# Side-chain recognition between a minibinder and an Smr domain-containing protein

The target is an Smr domain-containing protein from Alphaproteobacteria.

Target sequence: MVLHPQQIGLLPCSPPSLLEPDLSHGEAPGLDRRTQTKMRRGQVDIEARIDLHGMTQAQAHRELGGFLFDQQAMGRRSVLVITGKGAGGEGVLREAVPRWLNEGDNRRMVRAFSHAAPKDGGEGALYVLLKRLK

Starting binder sequence: GIPGVEAFILDENGEVLEIITLEVELPGVETEEEIEDNFDIFMFMFMIEIQEKMEAAGGPLSLEEMRRIVLESYEEAMEFVHATIAEDAANQ

Modelled complex:
Amino acid sequence: MVLHPQQIGLLPCSPPSLLEPDLSHGEAPGLDRRTQTKMRRGQVDIEARIDLHGMTQAQAHRELGGFLFDQQAMGRRSVLVITGKGAGGEGVLREAVPRWLNEGDNRRMVRAFSHAAPKDGGEGALYVLLKRLK
Amino acid sequence: GIPGVEAFILDENGEVLEIITLEVELPGVETEEEIEDNFDIFMFMFMIEIQEKMEAAGGPLSLEEMRRIVLESYEEAMEFVHATIAEDAANQ
């Protein structure tokens, strides 16, 4: 038996312990509209991208800082930072950007980051979670 | 209460196959701001782990395999956020 491609949806909650998922008996064909509206997909939601490949370190450092500031000011949370994989010098940025994200003004804006999935650039890109503005 | 997440396993039509309810314990985190910040980290990593494992599977998945992906991704995201909390405390 082969299931068709599926999705995982995520809904933050204060859970009553295990209680039951309540799948109504053959009633609605899917999730109700309120739940669908609140549900997050089990994948990173990239709200903006910056491509630093081919830049000098000085240029990339400035562009990165401005990008993070602008996106945070717009209320965006998850962004993609493309560094390149190292052909022709882009490897310098791949190693430098994680350090820059941990330093100075960038550290004040960044909550976490991780390597991107292969479809989003793999080792040549980072998913970055920005701190909430209050 | 303890924050948590419901993971819905859906078929291609958006019908619910299973719901897994997961508690997100954030030990040593006391303020609402700290709880919110660390919950955001958990969700960020949980989504990354799910995405990575779903893509690595490469083919049609059984319900059992999807359940395993959810639970393994949850464990890895919890490990990550707990390590982050511990590191933050050590740097205090």
């Amino acid at each position: 038996m082969v299931l068709h491609p599926q999705q995982i949806g995520l809904l933050p909650c204060s859970p009553p312990s295990l209680l039951e998922p309540d799948l109504s008996h053959g009633e609605a064909p899917g999730l109700d509209r309120r739940t669908q509206t609140k549900m997050r997909r089990g994948q990173v939601d990239i709200e903006a991208r910056i491509d630093l490949h081919g830049m000098t370190q000085a240029q990339a450092h400035r562009e990165l800082g401005g990008f993070l500031f602008d996106q945070q000011a717009m209320g965006r949370r998850s962004v993609l930072v493309i560094t390149g994989k190292g052909a022709g010098g882009e490897g310098v940025l791949r190693e430098a950007v994680p350090r820059w994200l941990n330093e100075g003004d960038n550290r004040r804006m960044v909550r976490a980051f991780s390597h991107a999935a292969p479809k989003d650039g793999g080792e040549g890109a980072l998913y970055v979670l920005l701190k909430r503005l209050k | 209460g303890i924050p948590g997440v419901e993971a819905f396993i859906l078929d291609e039509n958006g019908e619910v196959l299973e719901i897994i309810t997961l508690e997100v314990e954030l030990p040593g985190v006391e303020t609402e701001e700290e709880i919110e910040d660390n919950f955001d980290i958990f969700m960020f990593m949980f989504m990354i782990e799910i995405q990575e494992k779903m893509e690595a599977a490469g083919g049609p998945l059984s319900l059992e395999e999807m359940r395993r992906i959810v639970l393994e991704s949850y464990e890895e995201a919890m490990e990550f956020v707990h390590a982050t909390i511990a590191e933050d405390a050590a740097n205090q």

All structures and binding effects described here are computed, and none has been measured.

## The binder's two helices

Introduced into the starting binder, E36A is a predicted setback for binding. On the binder's first helix, Glu36 only grazes target Arg132, as does alanine. Losing a negative charge near that arginine may matter, but the direct contacts do not explain the result. The starting binder remains the parent sequence, on which each design is built until a better one replaces it.

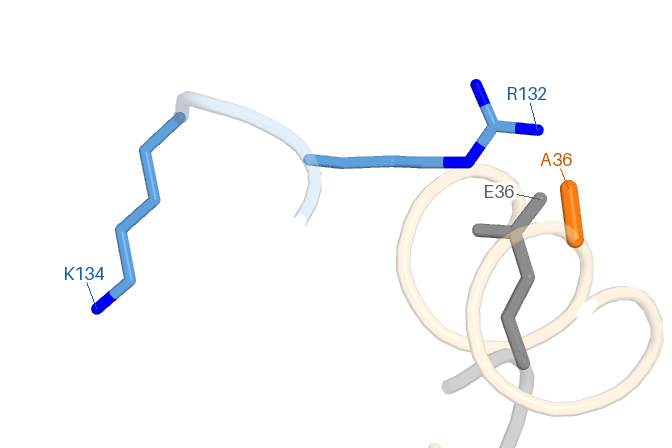
E36A beside target Arg132 and Lys134, with the old side chain in gray, the new one in orange and target residues in blue. Each close-up shows one of several predicted models, with close polar atoms joined by dashes; the description keeps to bonds found in a majority of the models.

The L63M/V70F design is predicted to bind more weakly than the parent sequence. On the binder's second helix, Met63 gains a contact with target Pro5, and Phe70 meets target Ile8 as valine did. Binder Ile50 loses its hold on Ile8, which suggests crowding by the larger ring, though neither swap is tested alone.

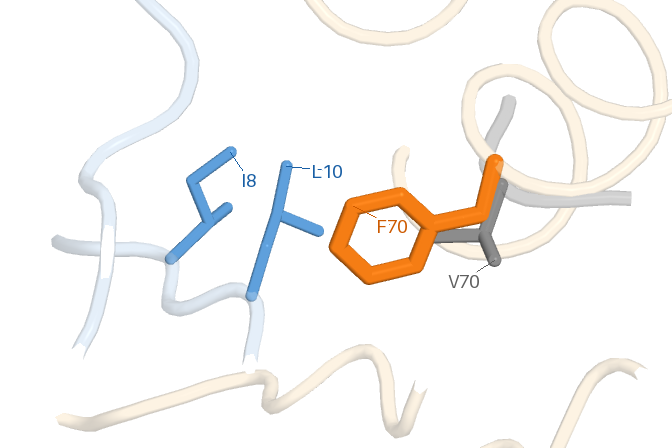
V70F with target Ile8 and Leu10.

In the modelled complex, the E15W/M47S variant binds less favorably than the parent sequence. Trp15, in a binder loop, finds target Pro29. On the first helix, Met47 lies against target Arg40, Gly42 and Gln43, whereas the short serine reaches only Gln43. That lost reach is a plausible cause, although the tryptophan may contribute.

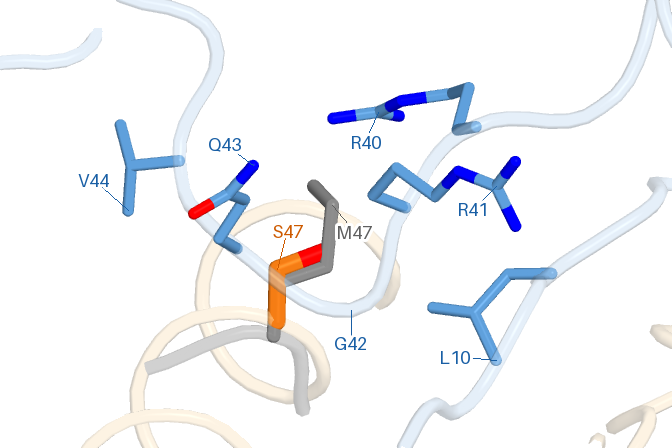
M47S with target Leu10 and the stretch from Arg40 to Val44.

The predicted effect of A7E/Q51N on affinity is severely detrimental. Binder Gln51 hydrogen-bonds to target Tyr127 and the backbone of Val44, while Asn51 bonds to target Arg41 instead. On the binder's first strand, Glu7 forms a salt bridge with target Arg40, which alanine could not. However, the binder shifts and loses backbone hydrogen bonds to target Leu11 and Cys13, so the new bridge comes with a disrupted strand pairing.

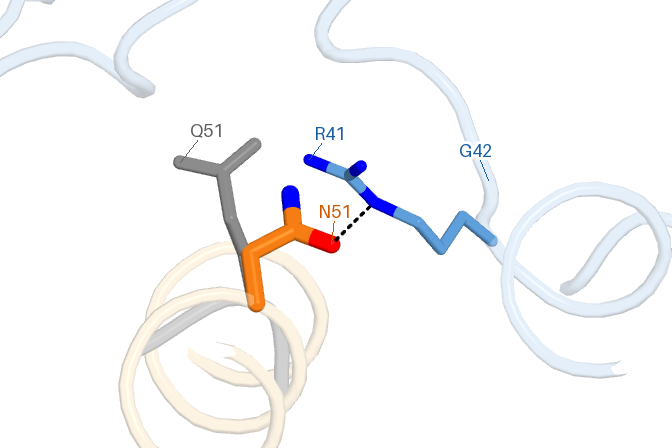
Q51N near target Arg41 and Gly42, with the old binder laid onto the new pose.

The I50A/L61S pair compromises predicted affinity. Binder Ile50 nestles among target Ile8, Leu10 and Gly42, but alanine merely brushes Ile8. In a binder loop, Leu61 has no lasting target contact and serine only skims target Leu3, making the lost hydrophobic packing at position 50 the likelier cause.

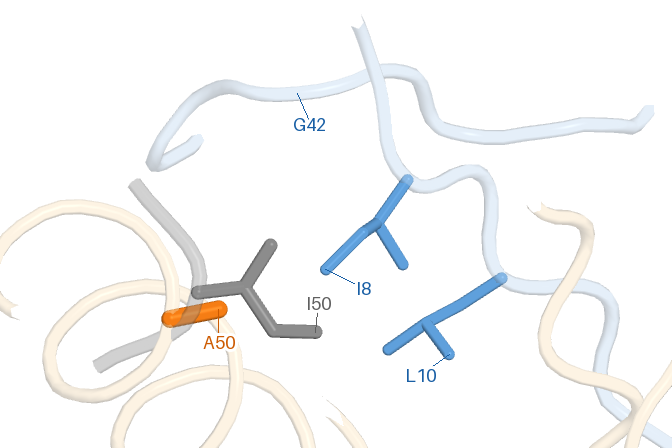
I50A with target Ile8, Leu10 and Gly42.

On the binder's first helix, F44Y is a major predicted setback. Phe44 sits against target Ala112, Phe113, Tyr127, Val128 and Leu129. Tyrosine adds a hydrogen bond to the Val128 backbone and touches target Val44 and Ser78, but gives up Ala112 and Phe113. The hydroxyl probably displaces the ring and is costly to bury in this largely nonpolar site.

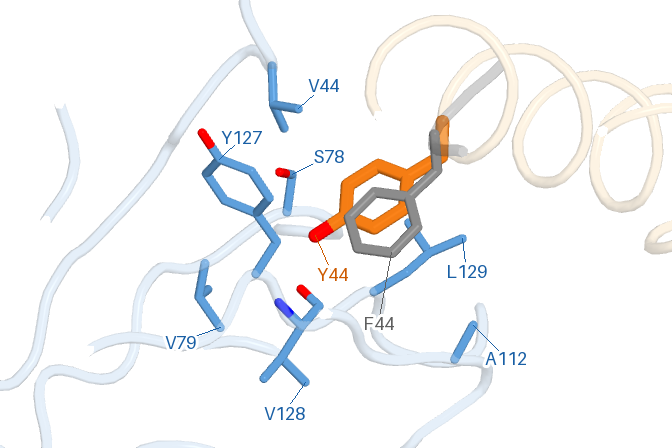
F44Y among target Val44, Ser78, Ala112, Tyr127, Val128 and Leu129.

## The edge strand and the interface rim

The N38Q/L61E design is expected to bind about as strongly as the parent sequence, and it is not carried forward. Binder Asn38 has only a faint contact with target Arg111, which glutamine drops, and binder Glu61 just skims target Pro5. Both side chains seem peripheral enough to tolerate these swaps.

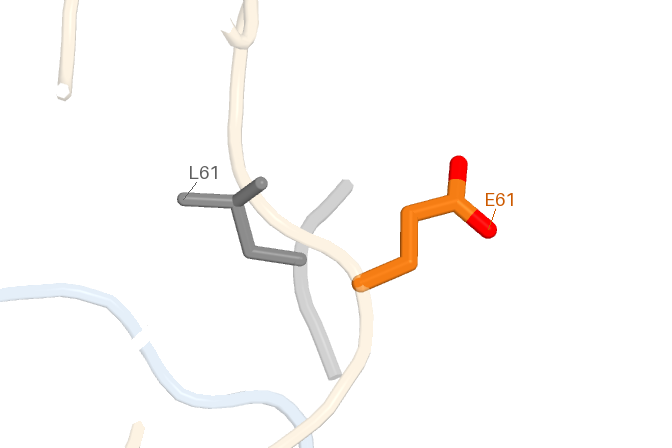
L61E, with the old binder laid onto the new pose and no target residue close enough to draw.

In the computed complex, the G4L/E36Y variant binds far less favorably than the parent sequence. Binder Leu4 keeps glycine's backbone hydrogen bond to target Cys13, and binder Tyr36 moves from target Arg132 to Pro15, while binder Phe44 loses target Phe113. The strand may need glycine's flexibility, and position 36 again loses its charge, but the two effects cannot be separated.

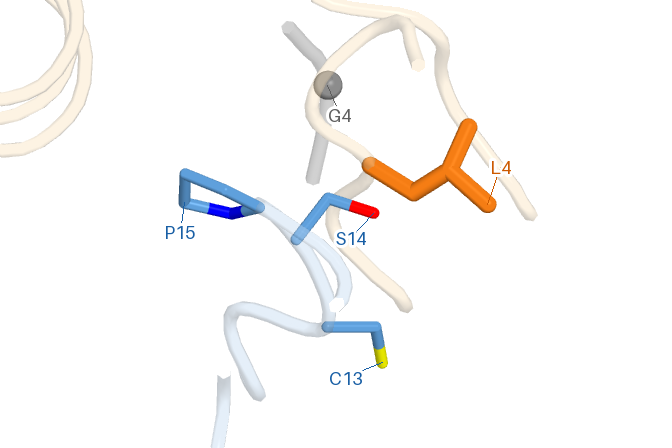
G4L beside target Cys13, Ser14 and Pro15.

For A7K/I50L, the expected effect on affinity is strongly detrimental. The binder adopts a different pose, in which its Leu50 has no steady target contact and its Lys7 only grazes target Gly42. Leucine's different branching may fit the isoleucine site poorly, or lysine may be repelled by target Arg40 and Arg41.

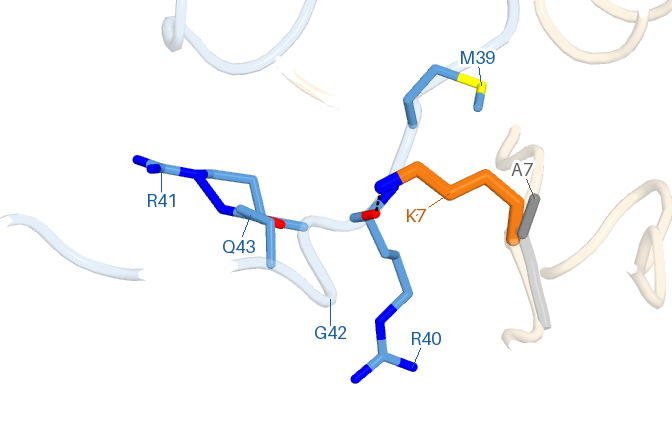
A7K near target Met39 to Gln43, with the old binder laid onto the new pose.

On its own, I50A compromises predicted affinity. Binder Ala50 again gives up target Leu10 and Gly42 and scarcely reaches Ile8. This swap is therefore sufficient for a loss without L61S, supporting the inference that the patch needs a substantial hydrophobic side chain.

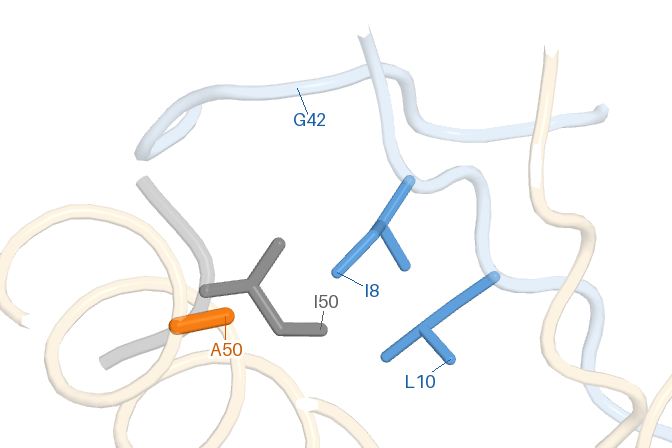
I50A with target Ile8, Leu10 and Gly42.

Introduced just after the binder's first strand, D11E is a predicted setback. Asp11 lightly touches target Pro5 and Gln6, whereas glutamate makes no lasting contact and the pose shifts. Such faint contacts explain little, but aspartate often stabilizes tight turns and may be shaping the binder's loop.

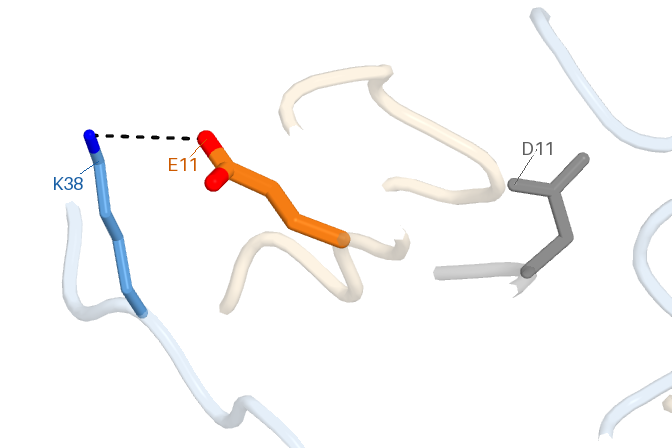
D11E near target Lys38, with the old binder laid onto the new pose.

## The middle of the first helix

The I48T design is predicted to bind about as well as the parent sequence, which stays unchanged. Binder Ile48 rests against target Val44 and Tyr127, while threonine touches target Ser114 instead. Both side chains are beta-branched, and new contacts elsewhere, including a salt bridge from binder Asp37 to target Arg77, may offset the lost packing.

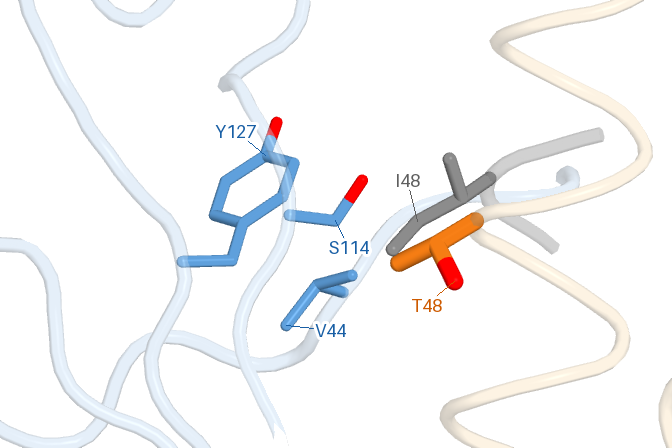
I48T with target Val44, Ser114 and Tyr127.

Modelled against the target, the single Q51N variant binds less favorably than the parent sequence. Binder Asn51 trades glutamine's hydrogen bonds to target Val44 and Tyr127 for one to the backbone of target Gly42. The same amide, one methylene shorter, apparently cannot reach its former partners. The loss is milder than with A7E/Q51N, suggesting that Glu7 adds to the damage in that pair.

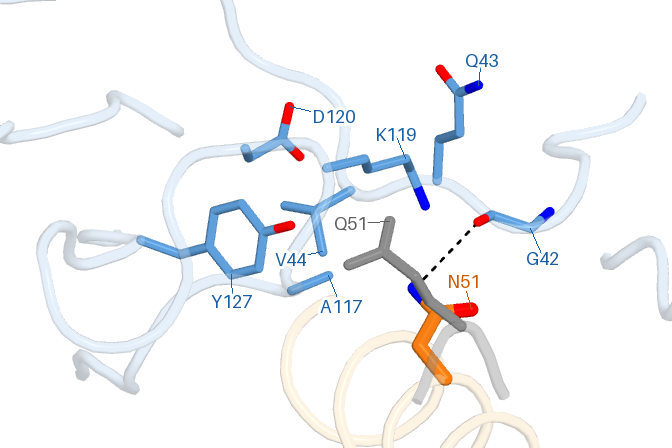
Q51N with target Gly42, Gln43, Val44, Lys119 and Tyr127.

The computed effect of M47N on affinity is detrimental. Binder Asn47 hydrogen-bonds to the backbone of target Gln43 but lacks methionine's contacts with target Arg40 and Gly42. Like serine, it seems too short to span this loop.

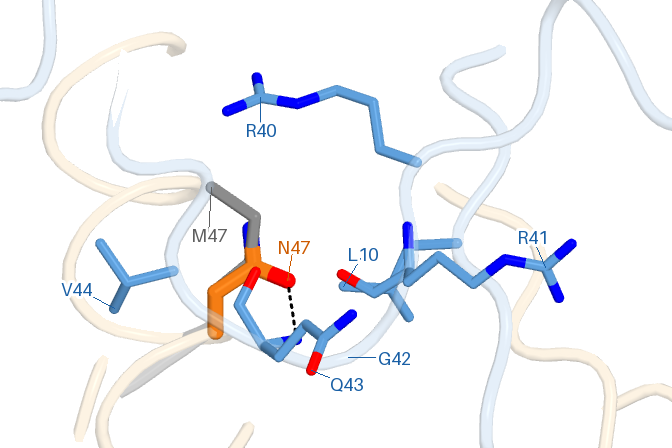
M47N with target Leu10 and Arg40 to Val44.

The F39L/E55Q pair lowers predicted affinity. Binder Phe39 lies against target Pro12, which leucine scarcely reaches. Binder Glu55 contacts target Lys119, while the neutral glutamine moves to Pro118. Either the lost ring-to-proline packing or the lost charge attraction could be responsible.

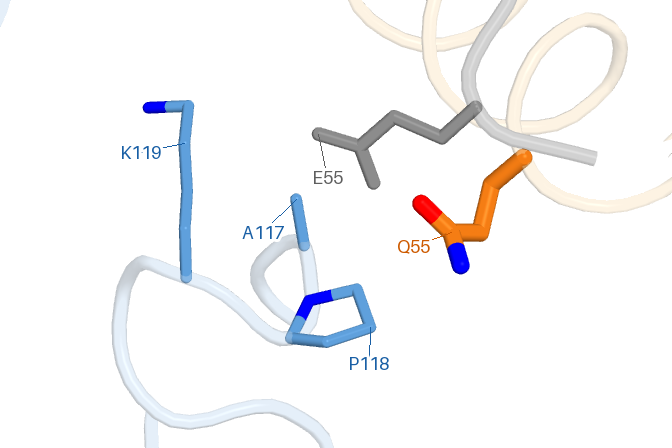
E55Q with target Ala117, Pro118 and Lys119.

## The strand pairing and the loops beside it

Introduced together, L10F/E15N is a predicted improvement for binding and becomes the parent sequence. Binder Phe10 retains leucine's backbone hydrogen bond to target Gln7, and its ring lies against Gln7 and Met39, where leucine touched Leu31. Binder Asn15 drops a faint contact with target Gly30. Broader packing by the ring is the likelier explanation, though neither swap is isolated.

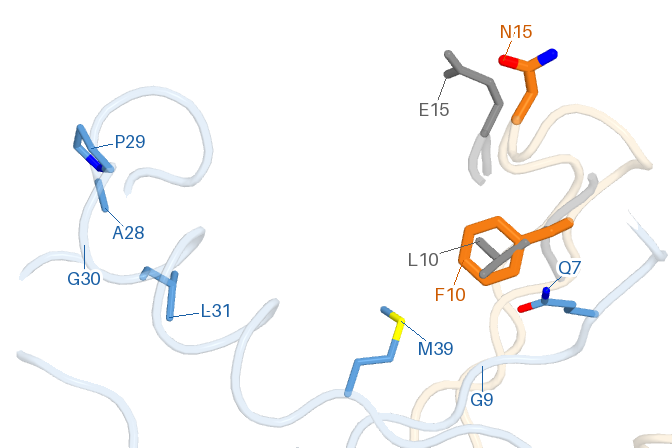
L10F/E15N with target Gln7, Gly30, Leu31 and Met39.

The A7S/E55K design is expected to bind more weakly than this new parent sequence and is set aside. Binder Ser7 skims target Gly9 and Leu10 much as alanine does. Binder Lys55 abandons target Lys119 and only grazes Glu123, and binder Gln51 loses its hydrogen bond to target Tyr127. Repulsion between the lysines is plausible, but serine's share is unknown.

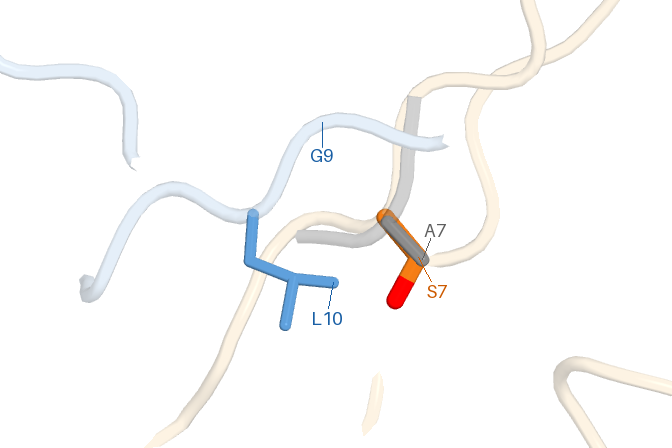
A7S beside target Gly9 and Leu10, with the old binder laid onto the new pose.

In the modelled complex, the M47Q variant binds more favorably than the parent sequence and replaces it. Where binder Met47 simply touches target Arg40 and Gln43, glutamine keeps the Gln43 contact and hydrogen-bonds to target Arg40, Asp45 and the backbones of Arg41 and Gln43. It appears to combine the reach that serine and asparagine lack with an amide suited to this polar loop.

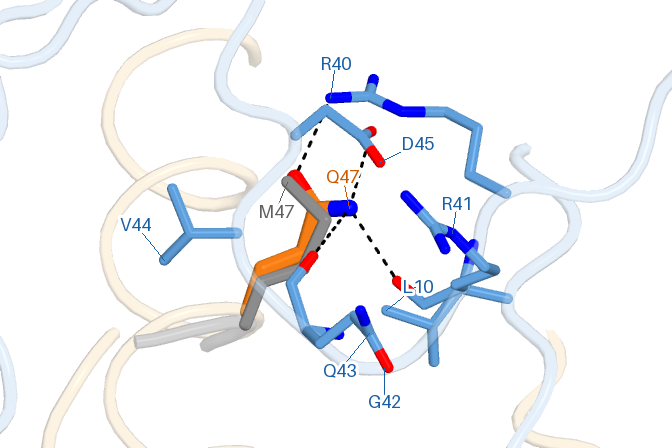
M47Q with target Arg40, Arg41, Gln43 and Asp45.

The predicted effect of E52K on affinity is beneficial, and the swap is kept. On the binder's first helix, Glu52 has no steady target contact, whereas lysine lies along target Ala117 and hydrogen-bonds to the backbone of His115. Its long chain probably lets the amine reach a carbonyl that glutamate cannot satisfy. Binder Gln51 also gains a hydrogen bond to target Asp120.

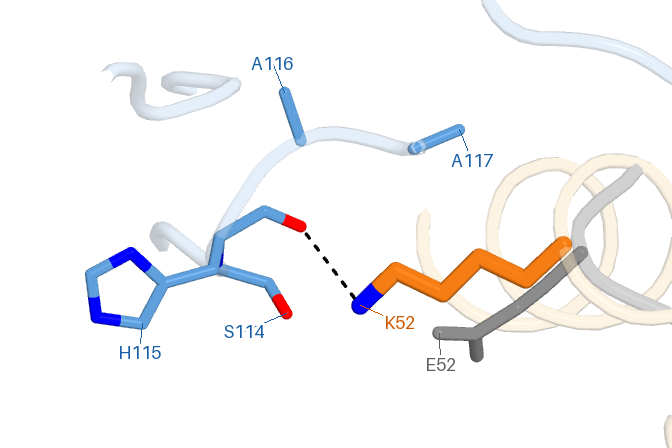
E52K with target Ser114, His115, Ala116 and Ala117.

## The interface as a whole

The best design carries L10F/E15N/M47Q/E52K. It is predicted to bind far better than the starting binder, and its interface is modelled with confidence.

Final binder sequence: GIPGVEAFIFDENGNVLEIITLEVELPGVETEEEIEDNFDIFMFMFQIEIQKKMEAAGGPLSLEEMRRIVLESYEEAMEFVHATIAEDAANQ

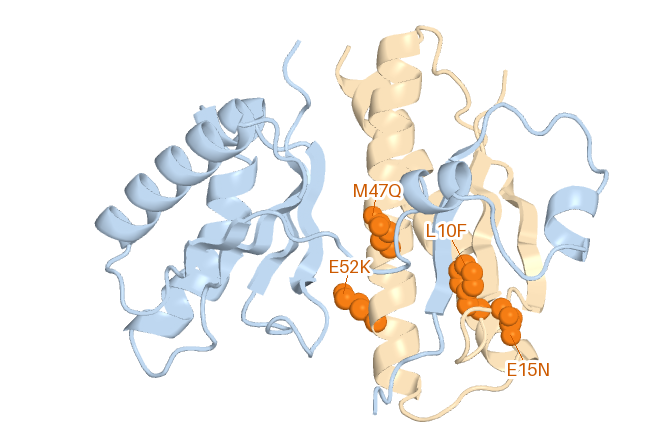
The final complex, with the target in pale blue, the binder in pale orange and the side chains that differ from the start as orange spheres.

The predictions favor a binder whose first strand pairs, through positions 4, 6, 8 and 10, with target Cys13, Leu11, Gly9 and Gln7. Binder Phe8 and Phe10 cover target Leu31 and Met39. The first helix supplies hydrophobic anchors, with phenylalanine at 44 against the target strands bearing Phe113 and Tyr127, and isoleucine at 50 against target Ile8 and Leu10.

Around these anchors, the models prefer long polar side chains: glutamine at 47 for the target's Arg40 loop, glutamine at 51 for target Val44, Asp120 and Tyr127, and lysine at 52 for the target's His115 backbone. Acidic binder residues 36, 37, 40 and 88 complement target Arg77, Arg111 and Arg132, and binder Glu55 meets target Lys119.

The predictions argue against tyrosine at binder position 44, shorter side chains at 47, 50 or 51, alanine at 36 and glutamate at 11. Evidence from paired swaps also cautions, less firmly, against replacing binder Gly4, Ala7, Phe39 or Glu55. A new hydrogen bond or salt bridge seems to help predicted binding only when the surrounding packing and strand pairing survive.